# Designing an antibody against a Burkholderiales lipoprotein

The target, a lipoprotein from Burkholderiales: MHRLMRILACSSLAASLAACSSLLPRGSSVTLSPFASYEEAKAAFDRIEPYQTPVAKLAELGFDPAATANVTVIPYPEVVARLAPHPGVPLDALDRGVRDCLLAQTACRAYVYRFSQQSRKREGEFLTDFFNFRRITHIEGWRFEAMVVARDGLVLFKNAGGEPRIDLTERQVNPLGPFQSGGEAAAGLIKR

The starting antibody Fv, numbered sequentially along each chain: VH: QVQLVQSGAEVKKPGSSVKVSCKASGYTSKYSIVHWVRQAPGQGLEWMGVIIMILQMTDYNQRFKGRVTITADESTSTAYMELSSLRSEDTAVYYCARNDEDIGTMAYWGQGTLVTVSS VL: DIVMTQTPLSLSVTPGQPASISCRSSRSLLDPFGNNSLHWYLQKPGQSPQLLIYKASNRYIGVPDRFSGSGSGTDFTLKISRVEAEDVGVYYCSQSVSELITFGQGTKLEIK

Computed backbone of the complex, before any changes:
């Protein structure tokens, strides 16, 4: 009788602790992209062909220049600032699309795209996190950035970058636990 | 409206150099594009090269490469063309021309500078 | 190099009559943007060149509507519907499709 009651009590306590761990915030996820992944964005971007792809087809590829989010239209002065190499580089040393843009002046513009997805998850032991003694946050995601330069409705040049894999760990150690002031405690980004 | 004023006529000896200036007044963009074009007496027009003034980026007609240098002082809106190792066949009127930024074509021309090369 | 050939090289026209100048290029002047990068200039006696027509058919600001340009690819024409005394000078076609800008030989227009 006593052994069975101890077993049931232990099982009930274990079930209670498992239920409490499901009450922890799971984290948050922010998606600022028409694409589900970096690879999807890159594959779509790779279909853009300088001197072949019209601007009108960019929306079909997921790079809508008229979108109000994730795209910035860059006028000629800013395009020059981003594309121009150091003084003294001859024009014939430039990429054909870059050269044609610089010489087209106000007819040239660019579209800068910023796509991203991030999720934040809390990790670590339930009790230390619940009482604010130690917080471990894992940040995962990706970021895709692209610039498409165009003139007279035709793409001239493209460039892309970003971070295919974001994998960061933030650790916050609060020696005073619940008595520690605020979220400004010495939290930092720690790479896993 | 852009107005281009060039430096005055010059008489040079063979083997010397000449530097012609081209100053813009009125509306100018710091991204102005300036071409140099010459015309020998009784002849047609010959393009020599181009500069994007703020960037100091140039391109030259291969015929003149090694003898022509195009520079600019953006702060004074002035472009320069220097031609070295002068010969008698370099006797010509030298023009500067700026692009119209909206159409991307030479539209504003200086008055021309006569350079005479004689011994 | 893209060679630009103008015909005729000299033209005498009675005032009020039409004039036509042909320009032929050694390669197509159609650029990837759908423009013919062919331009027409007039150099009046003792003056600098002035732009008349850009991209084959577009009249530059301030140019009288008696001037018109046409053509595509390698064959281009400048027309003056009624020649006036102030139209005297040398007409040049020019291409800017390549890195090396080139001009035609010029067509001298005179009044009979």
């Amino acid at each position: 009788m006593h052994r069975l009651m101890r077993i049931l009590a232990c099982s009930s306590l274990a079930a209670s602790l498992a239920a409490c761990s499901s009450l922890l915030p799971r984290g948050s996820s922010v998606t600022l992209s028409p694409f589900a992944s970096y690879e999807e964005a890159k594959a779509a971007f790779d279909r853009i062909e300088p001197y072949q792809t019209p601007v009108a087809k960019l929306a079909e590829l997921g790079f809508d220049p008229a979108a109000t989010a994730n795209v910035t239209v860059i006028p000629y002065p800013e395009v020059v600032a981003r594309l121009a190499p150091h003084p003294g580089v001859p024009l014939d040393a430039l990429d054909r699309g870059v050269r044609d843009c610089l010489l087209a002046q106000t007819a040239c513009r660019a579209y800068v795209y910023r796509f991203s997805q991030q999720s934040r998850k809390r990790e670590g032991e339930f009790l230390t996190d619940f009482f604010n003694f130690r917080r471990i946050t894992h940040i995962e995601g990706w970021r895709f950035e692209a610039m498409v330069v165009a003139r007279d409705g035709l793409v001239l040049f493209k460039n892309a970058g970003g971070e295919p894999r974001i994998d960061l760990t933030e650790r916050q150690v609060n020696p005073l636990g619940p008595f520690q002031s605020g979220g400004e405690a010495a939290a930092g980004l720690i790479k896993r | 409206q852009v107005q281009l004023v060039q430096s005055g006529a010059e008489v040079k000896k063979p083997g010397s150099s000449v530097k012609v200036s081209c100053k813009a007044s009125g509306y100018t963009s710091k991204y102005s594009i300036v071409h140099w074009v010459r015309q020998a007496p009784g002849q047609g027009l010959e393009w020599m090269g181009v500069i994007i003034m703020i960037l100091q980026m140039t391109d030259y007609n291969q015929r003149f490469k090694g003898r022509v240098t195009i520079t600019a002082d953006e702060s004074t809106s002035t472009a320069y063309m220097e031609l070295s190792s002068l010969r008698s066949e370099d006797t010509a009127v030298y023009y500067c021309a700026r692009n119209d930024e909206d159409i991307g074509t030479m539209a504003y021309w200086g008055q021309g500078t006569l350079v005479t090369v004689s011994s | 190099d893209i060679v630009m050939t103008q015909t005729p090289l000299s033209l005498s026209v009675t005032p009020g009559q039409p004039a036509s100048i042909s320009c032929r290029s050694s390669r197509s002047l159609l650029d990837p943007f759908g423009n013919n990068s062919l331009h027409w200039y007039l150099q009046k006696p003792g003056q600098s060149p002035q732009l008349l027509i850009y991209k084959a058919s577009n009249r530059y600001i301030g140019v009288p509507d008696r001037f018109s340009g046409s053509g595509s690819g390698t064959d281009f024409t400048l027309k003056i519907s009624r020649v006036e005394a102030e139209d005297v000078g040398v007409y040049y076609c020019s291409q800017s499709v390549s890195e090396l800008i080139t001009f035609g030989q010029g067509t001298k227009l005179e009044i009979k």

All structures and binding outcomes here are computed predictions, and none comes from an experiment.

## Heavy CDR-H3 and CDR-H2

What does heavy Asn99Lys do in CDR-H3? It is predicted to stabilize the complex, and becomes the baseline. Asparagine only grazes target Gln105, whereas the longer lysine hydrogen-bonds to the backbone of target Leu103, a plausible source of the gain. Heavy Glu101 also gains a hydrogen bond to target Thr106, and light Lys55 no longer sits near the like-charged target Arg151.

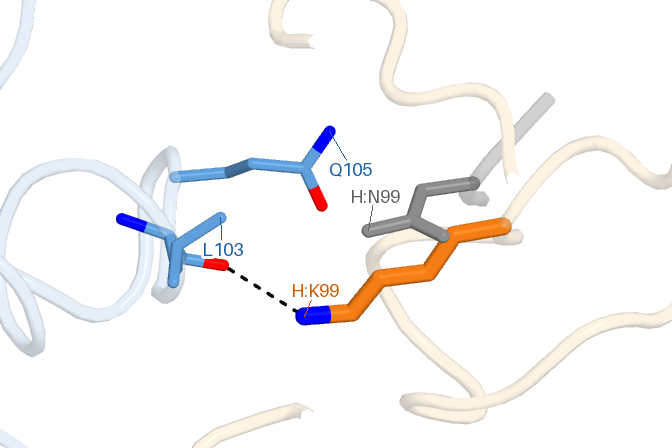
Heavy Asn99Lys beside target Leu103 and Gln105, with the old side chain gray, the new one orange and target residues blue. Throughout, dashed lines are the polar contacts of just the one model drawn; the discussion ignores those that don't recur across predictions.

How does heavy Leu55Asn fare in CDR-H2? This swap is also predicted to stabilize the complex and is carried forward. Leucine packs on target Val80 and Ala84 and makes a backbone hydrogen bond with Gly88. Asparagine keeps Val80 and bonds to the Ala84 backbone instead. Meanwhile, the salt bridge to target Arg99 passes from heavy Asp59 to light Glu99, so no single cause stands out.

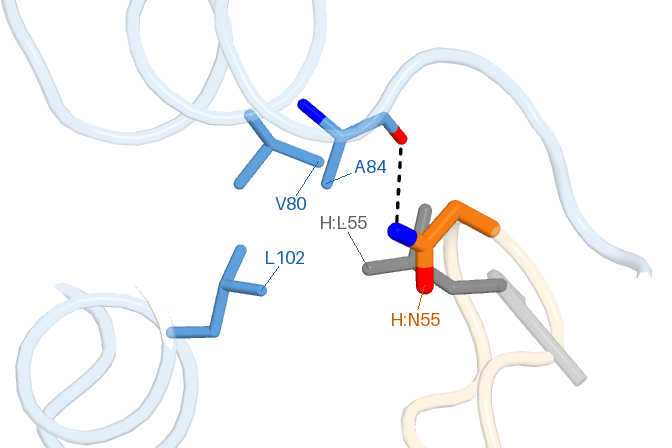
Heavy Leu55Asn with target Val80, Ala84 and Leu102.

## Light CDR-L1 and CDR-L3, with heavy CDR-H1

What happens with light Phe33Tyr/Glu99Asp? The pair is predicted to stabilize the complex, giving a new baseline. Tyrosine keeps phenylalanine's packing on target Arg151, Asp152, Leu154 and Leu156, and adds a hydrogen bond to Asp100. The shorter aspartate leaves target Arg99 and rests on Leu103, while heavy Asp59 recovers the salt bridge. Neither swap can be credited alone.

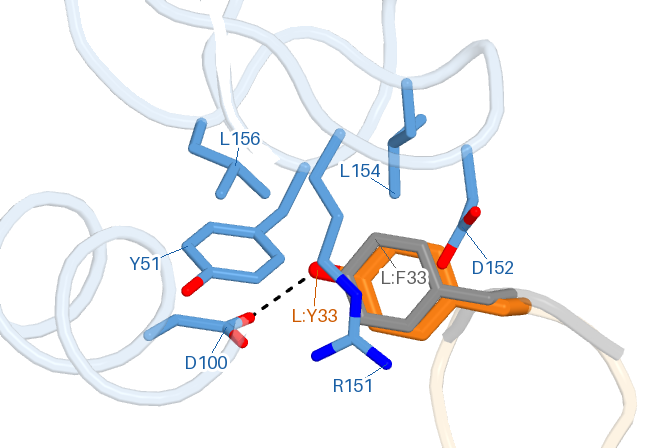
Light Phe33Tyr with target Asp100, Arg151, Asp152, Leu154 and Leu156.

What about heavy Tyr31Phe together with light Tyr33Ala? This mutant is predicted to destabilize the complex and is set aside. Phenylalanine still packs on target Tyr76 and Pro77, trading Thr106 for Val80. Alanine retains only target Leu154 from the ring's broad footprint. That loss may be the cost, although the swaps come together.

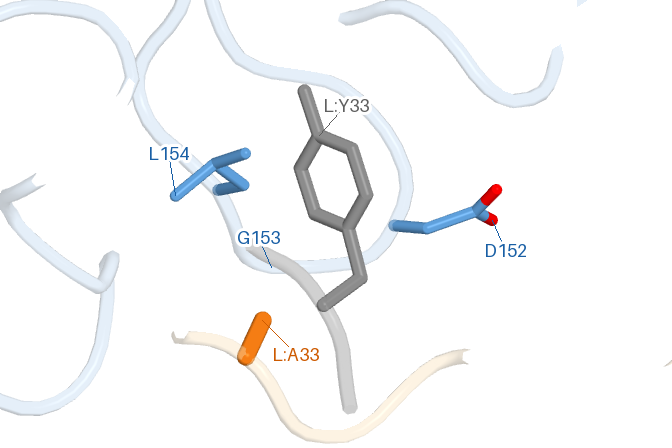
Light Tyr33Ala near target Asp152, Gly153 and Leu154, with the old binder laid onto the new pose.

## Heavy CDR-H1 and CDR-H2

How does the interface respond to heavy Ile52Arg? The swap is predicted to destabilize the complex severely and is dropped. Isoleucine packs on target Leu91 and Leu102, but the mutant has no reliable pose from which to read contacts. A long, charged side chain probably fits poorly between these leucines.

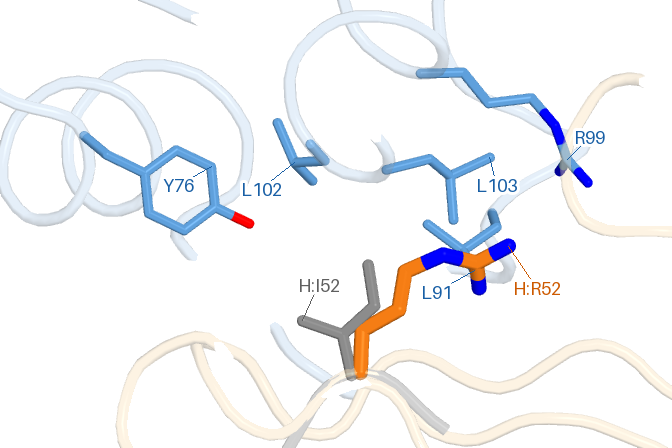
Heavy Ile52Arg near target Leu91, Leu102 and Leu103, with the mutant laid onto the earlier design's pose.

What does heavy Tyr31Phe do alone? Predicted stability is about the same, so the baseline stands. Both rings pack on target Tyr76, Pro77 and Thr106, and the backbone bond to Gln105 survives. The hydroxyl seems dispensable, which points to light Tyr33Ala, alone or in combination, as the trouble in the earlier double mutant.

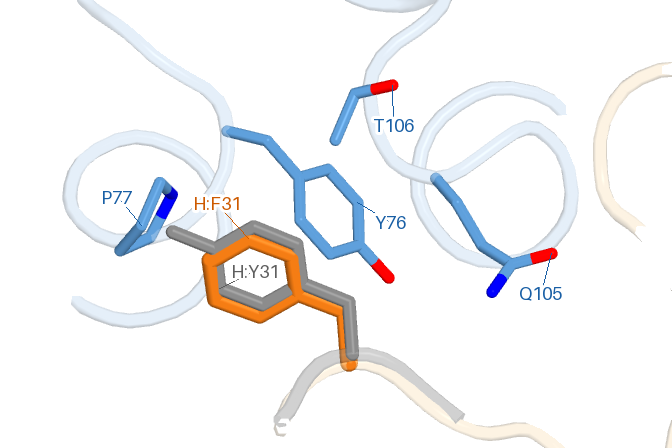
Heavy Tyr31Phe with target Tyr76, Pro77, Gln105 and Thr106.

Does heavy Asp59Glu make a difference? It has little predicted effect and is not adopted. Either acid packs on target Leu91, forms a salt bridge with Arg99 and lies near the like-charged Asp92. Glutamate adds packing on Asp92 but leaves that balance of charges intact.

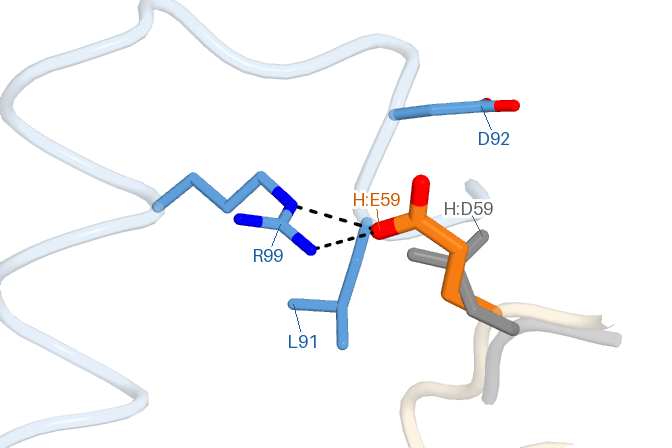
Heavy Asp59Glu with target Leu91, Asp92 and Arg99.

What follows from heavy Ser32Gly/Asn55Thr? The complex is predicted to be about as stable as before, and the baseline stays. Serine and glycine both merely brush target Gln105. Threonine packs on target Ala84 where asparagine, in this baseline, packs on Val80, apparently an even exchange.

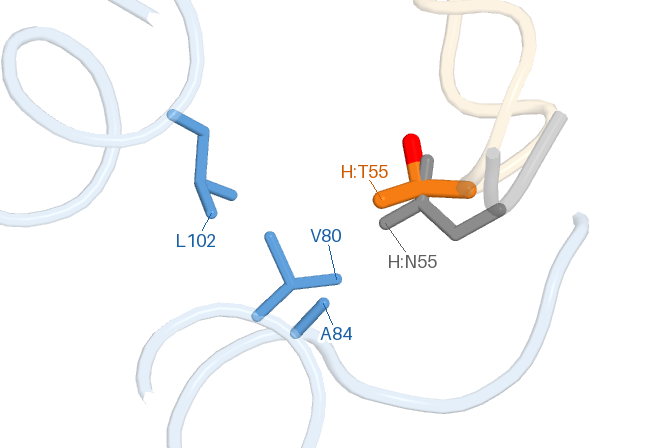
Heavy Asn55Thr with target Val80, Ala84 and Leu102.

## The light-chain loops

How does light Pro32Leu affect CDR-L1? It is predicted to destabilize the complex, so proline stays. Leucine keeps the contact with target Tyr51 and adds Leu154, but neighbouring light Tyr33 loses its packing on target Asp100 and Leu156. Proline's rigidity may help position the loop.

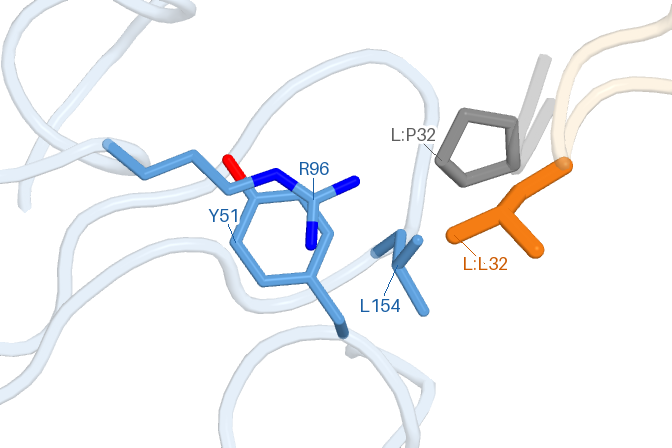
Light Pro32Leu with target Tyr51, Arg96 and Leu154.

And light Ser98Leu, in CDR-L3? Predicted stability hardly moves, and the swap is not kept. Both residues pack on target Arg99 and bond to it through their backbone. Leucine also touches target Asp100, a charged partner that probably offers little to a nonpolar side chain.

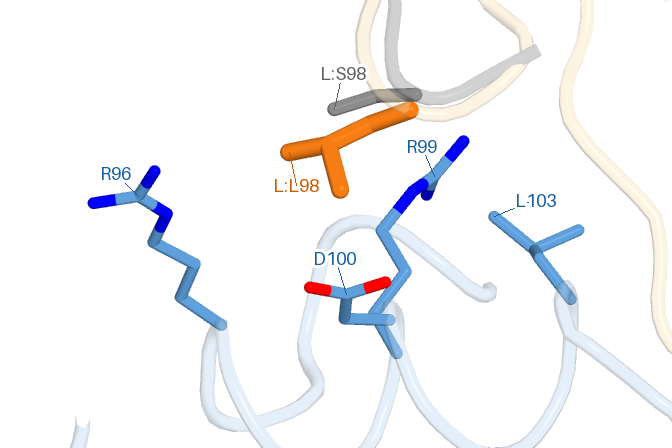
Light Ser98Leu with target Arg96, Arg99, Asp100 and Leu103.

## Around target Leu91 and Gln105

What is the effect of heavy Thr58Val? The prediction is essentially unchanged, as is the baseline. This CDR-H2 residue meets target Leu91 backbone to backbone, a hydrogen bond that the similarly shaped valine makes too.

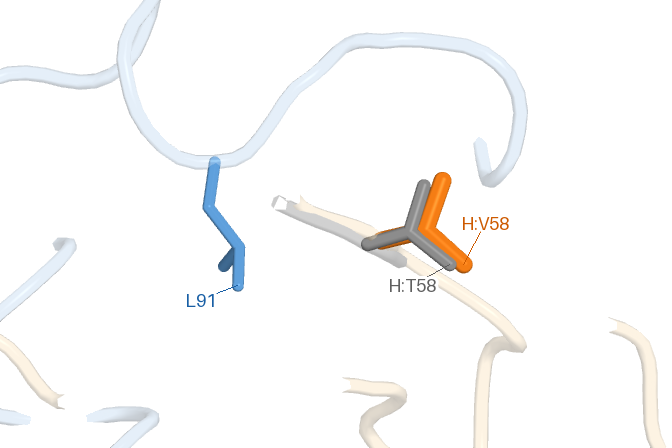
Heavy Thr58Val with target Leu91.

What happens next door, with heavy Asp59Gly? This mutant is predicted to destabilize the complex and is discarded. Glycine loses the salt bridge to target Arg99 and most of the contact with Leu91, and light Ser98 loses its backbone bond to Arg99. These losses seem to outweigh any relief from removing a negative charge near target Asp92.

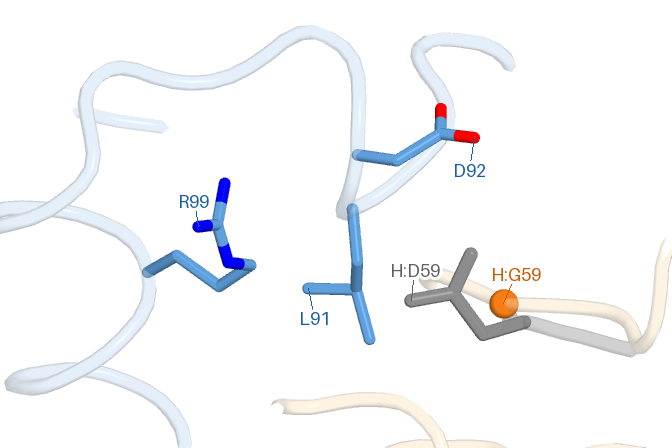
Heavy Asp59Gly with target Leu91, Asp92 and Arg99.

How does heavy Ile33Met fare in CDR-H1? It is predicted to destabilize the complex sharply, so isoleucine remains. Both side chains pack on target Leu103 and Gln105, and the only loss is heavy Glu101's bond to the backbone of target Thr106. The contacts do not explain so large a drop, though isoleucine's branched shape may matter.

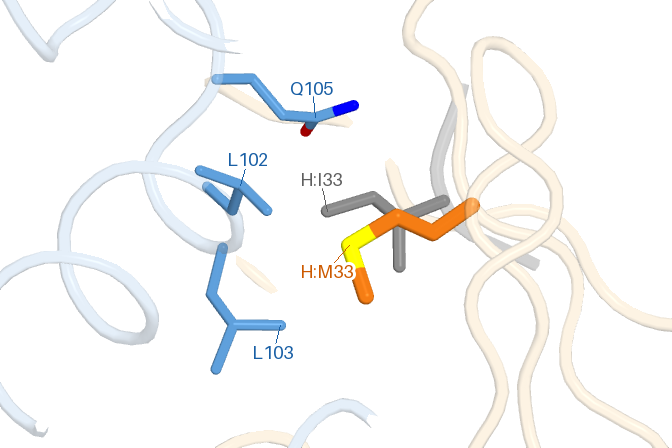
Heavy Ile33Met with target Leu102, Leu103 and Gln105.

What comes of heavy Tyr31His/Asp59Tyr? Together they are predicted to destabilize the complex greatly, and neither is kept. Histidine holds target Tyr76 and Gln105 but loses Pro77 and Thr106. Tyrosine packs on target Leu91 and Asp92 but cannot form the Arg99 salt bridge, and heavy Met57 slips off target Val89 and Leu94. Losing the acid echoes the glycine mutant, but the blame cannot be divided.

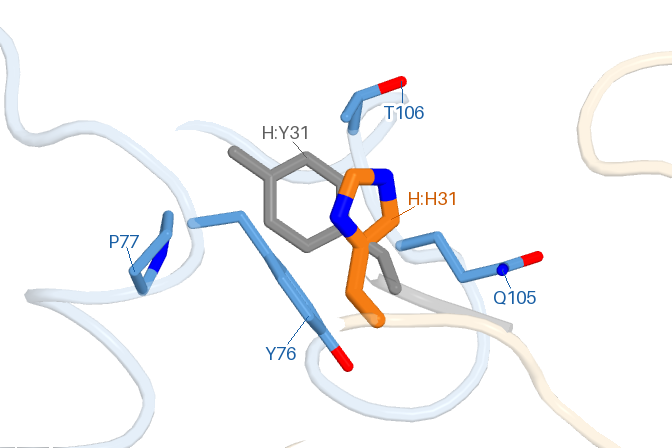
Heavy Tyr31His with target Tyr76, Pro77, Gln105 and Thr106.

## Light CDR-L1 and the heavy loops

What does heavy Asn55Leu do when joined by light Tyr33Ala? The combination is predicted to stabilize the complex and becomes the baseline. Leucine keeps target Val80 and restores the backbone bond with Gly88, while heavy Met57 gains target Leu102. Alanine gives up the ring's contacts, including the bond to target Asp100, and sits against Gly153 and Leu154, with light Asp31 also reaching Leu154.

Leucine loses to asparagine earlier, and alanine appears in a mutant that fares worse. Their value therefore seems to depend on the surrounding residues, and neither earns the credit alone.

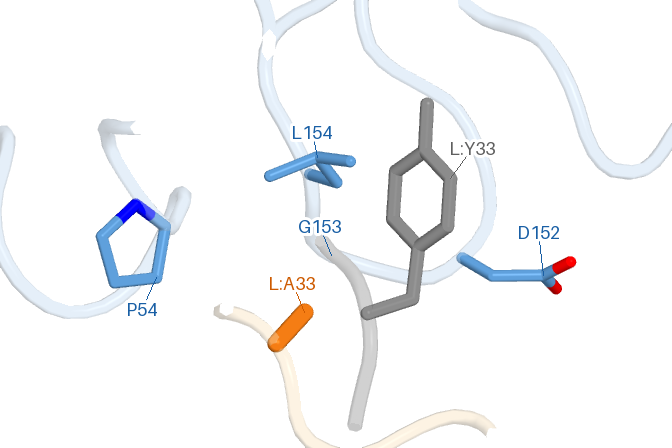
Light Tyr33Ala near target Pro54, Asp152, Gly153 and Leu154, with the old binder laid onto the new pose.

What does heavy Glu101Gln change in CDR-H3? Predicted stability stays about level, and glutamate is retained. Glutamine still packs on target Gln105 and Thr106, with a backbone bond to Gln105 replacing the bond to Thr106. The negative charge appears unnecessary.

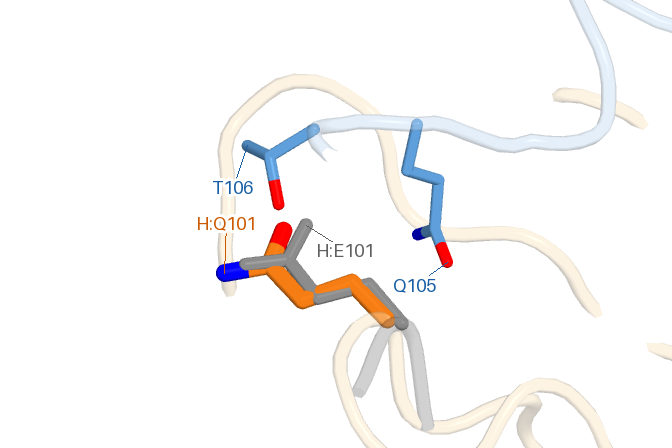
Heavy Glu101Gln with target Gln105 and Thr106.

## What the target wants

The best design differs from the start by heavy Asn99Lys and light Phe33Ala/Glu99Asp. It is predicted to form a far more stable complex, with a confidently modelled interface.

Its sequence: VH: QVQLVQSGAEVKKPGSSVKVSCKASGYTSKYSIVHWVRQAPGQGLEWMGVIIMILQMTDYNQRFKGRVTITADESTSTAYMELSSLRSEDTAVYYCARKDEDIGTMAYWGQGTLVTVSS VL: DIVMTQTPLSLSVTPGQPASISCRSSRSLLDPAGNNSLHWYLQKPGQSPQLLIYKASNRYIGVPDRFSGSGSGTDFTLKISRVEAEDVGVYYCSQSVSDLITFGQGTKLEIK

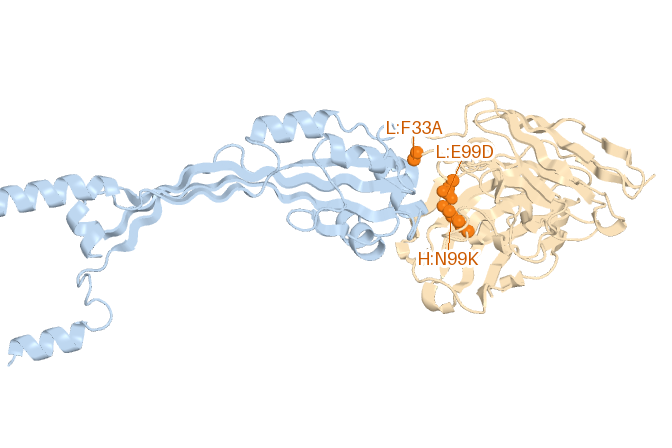
The whole final complex, with the target pale blue, the binder pale orange and the side chains that differ from the start as orange spheres.

The predictions favor a nonpolar core, with heavy Ile33 and Ile52 against target Leu103 and Leu102, and heavy Met57 spread over target Pro85, Val89, Leu91 and Leu94. Heavy position 31 suits tyrosine or phenylalanine against target Tyr76 and Pro77. Around this core, they favor heavy Lys99 reaching the target Leu103 backbone, and either acid at heavy position 59 facing target Arg99.

Heavy positions 58 and 101 and light position 98 tolerate the swaps tried. Heavy position 55 and light position 33 are best judged together, with leucine and alanine the best predicted pairing, alongside light Asp99 on target Leu103.

The predictions argue against arginine at heavy position 52, methionine at heavy position 33, leucine in place of light Pro32, and removing the acid at heavy position 59.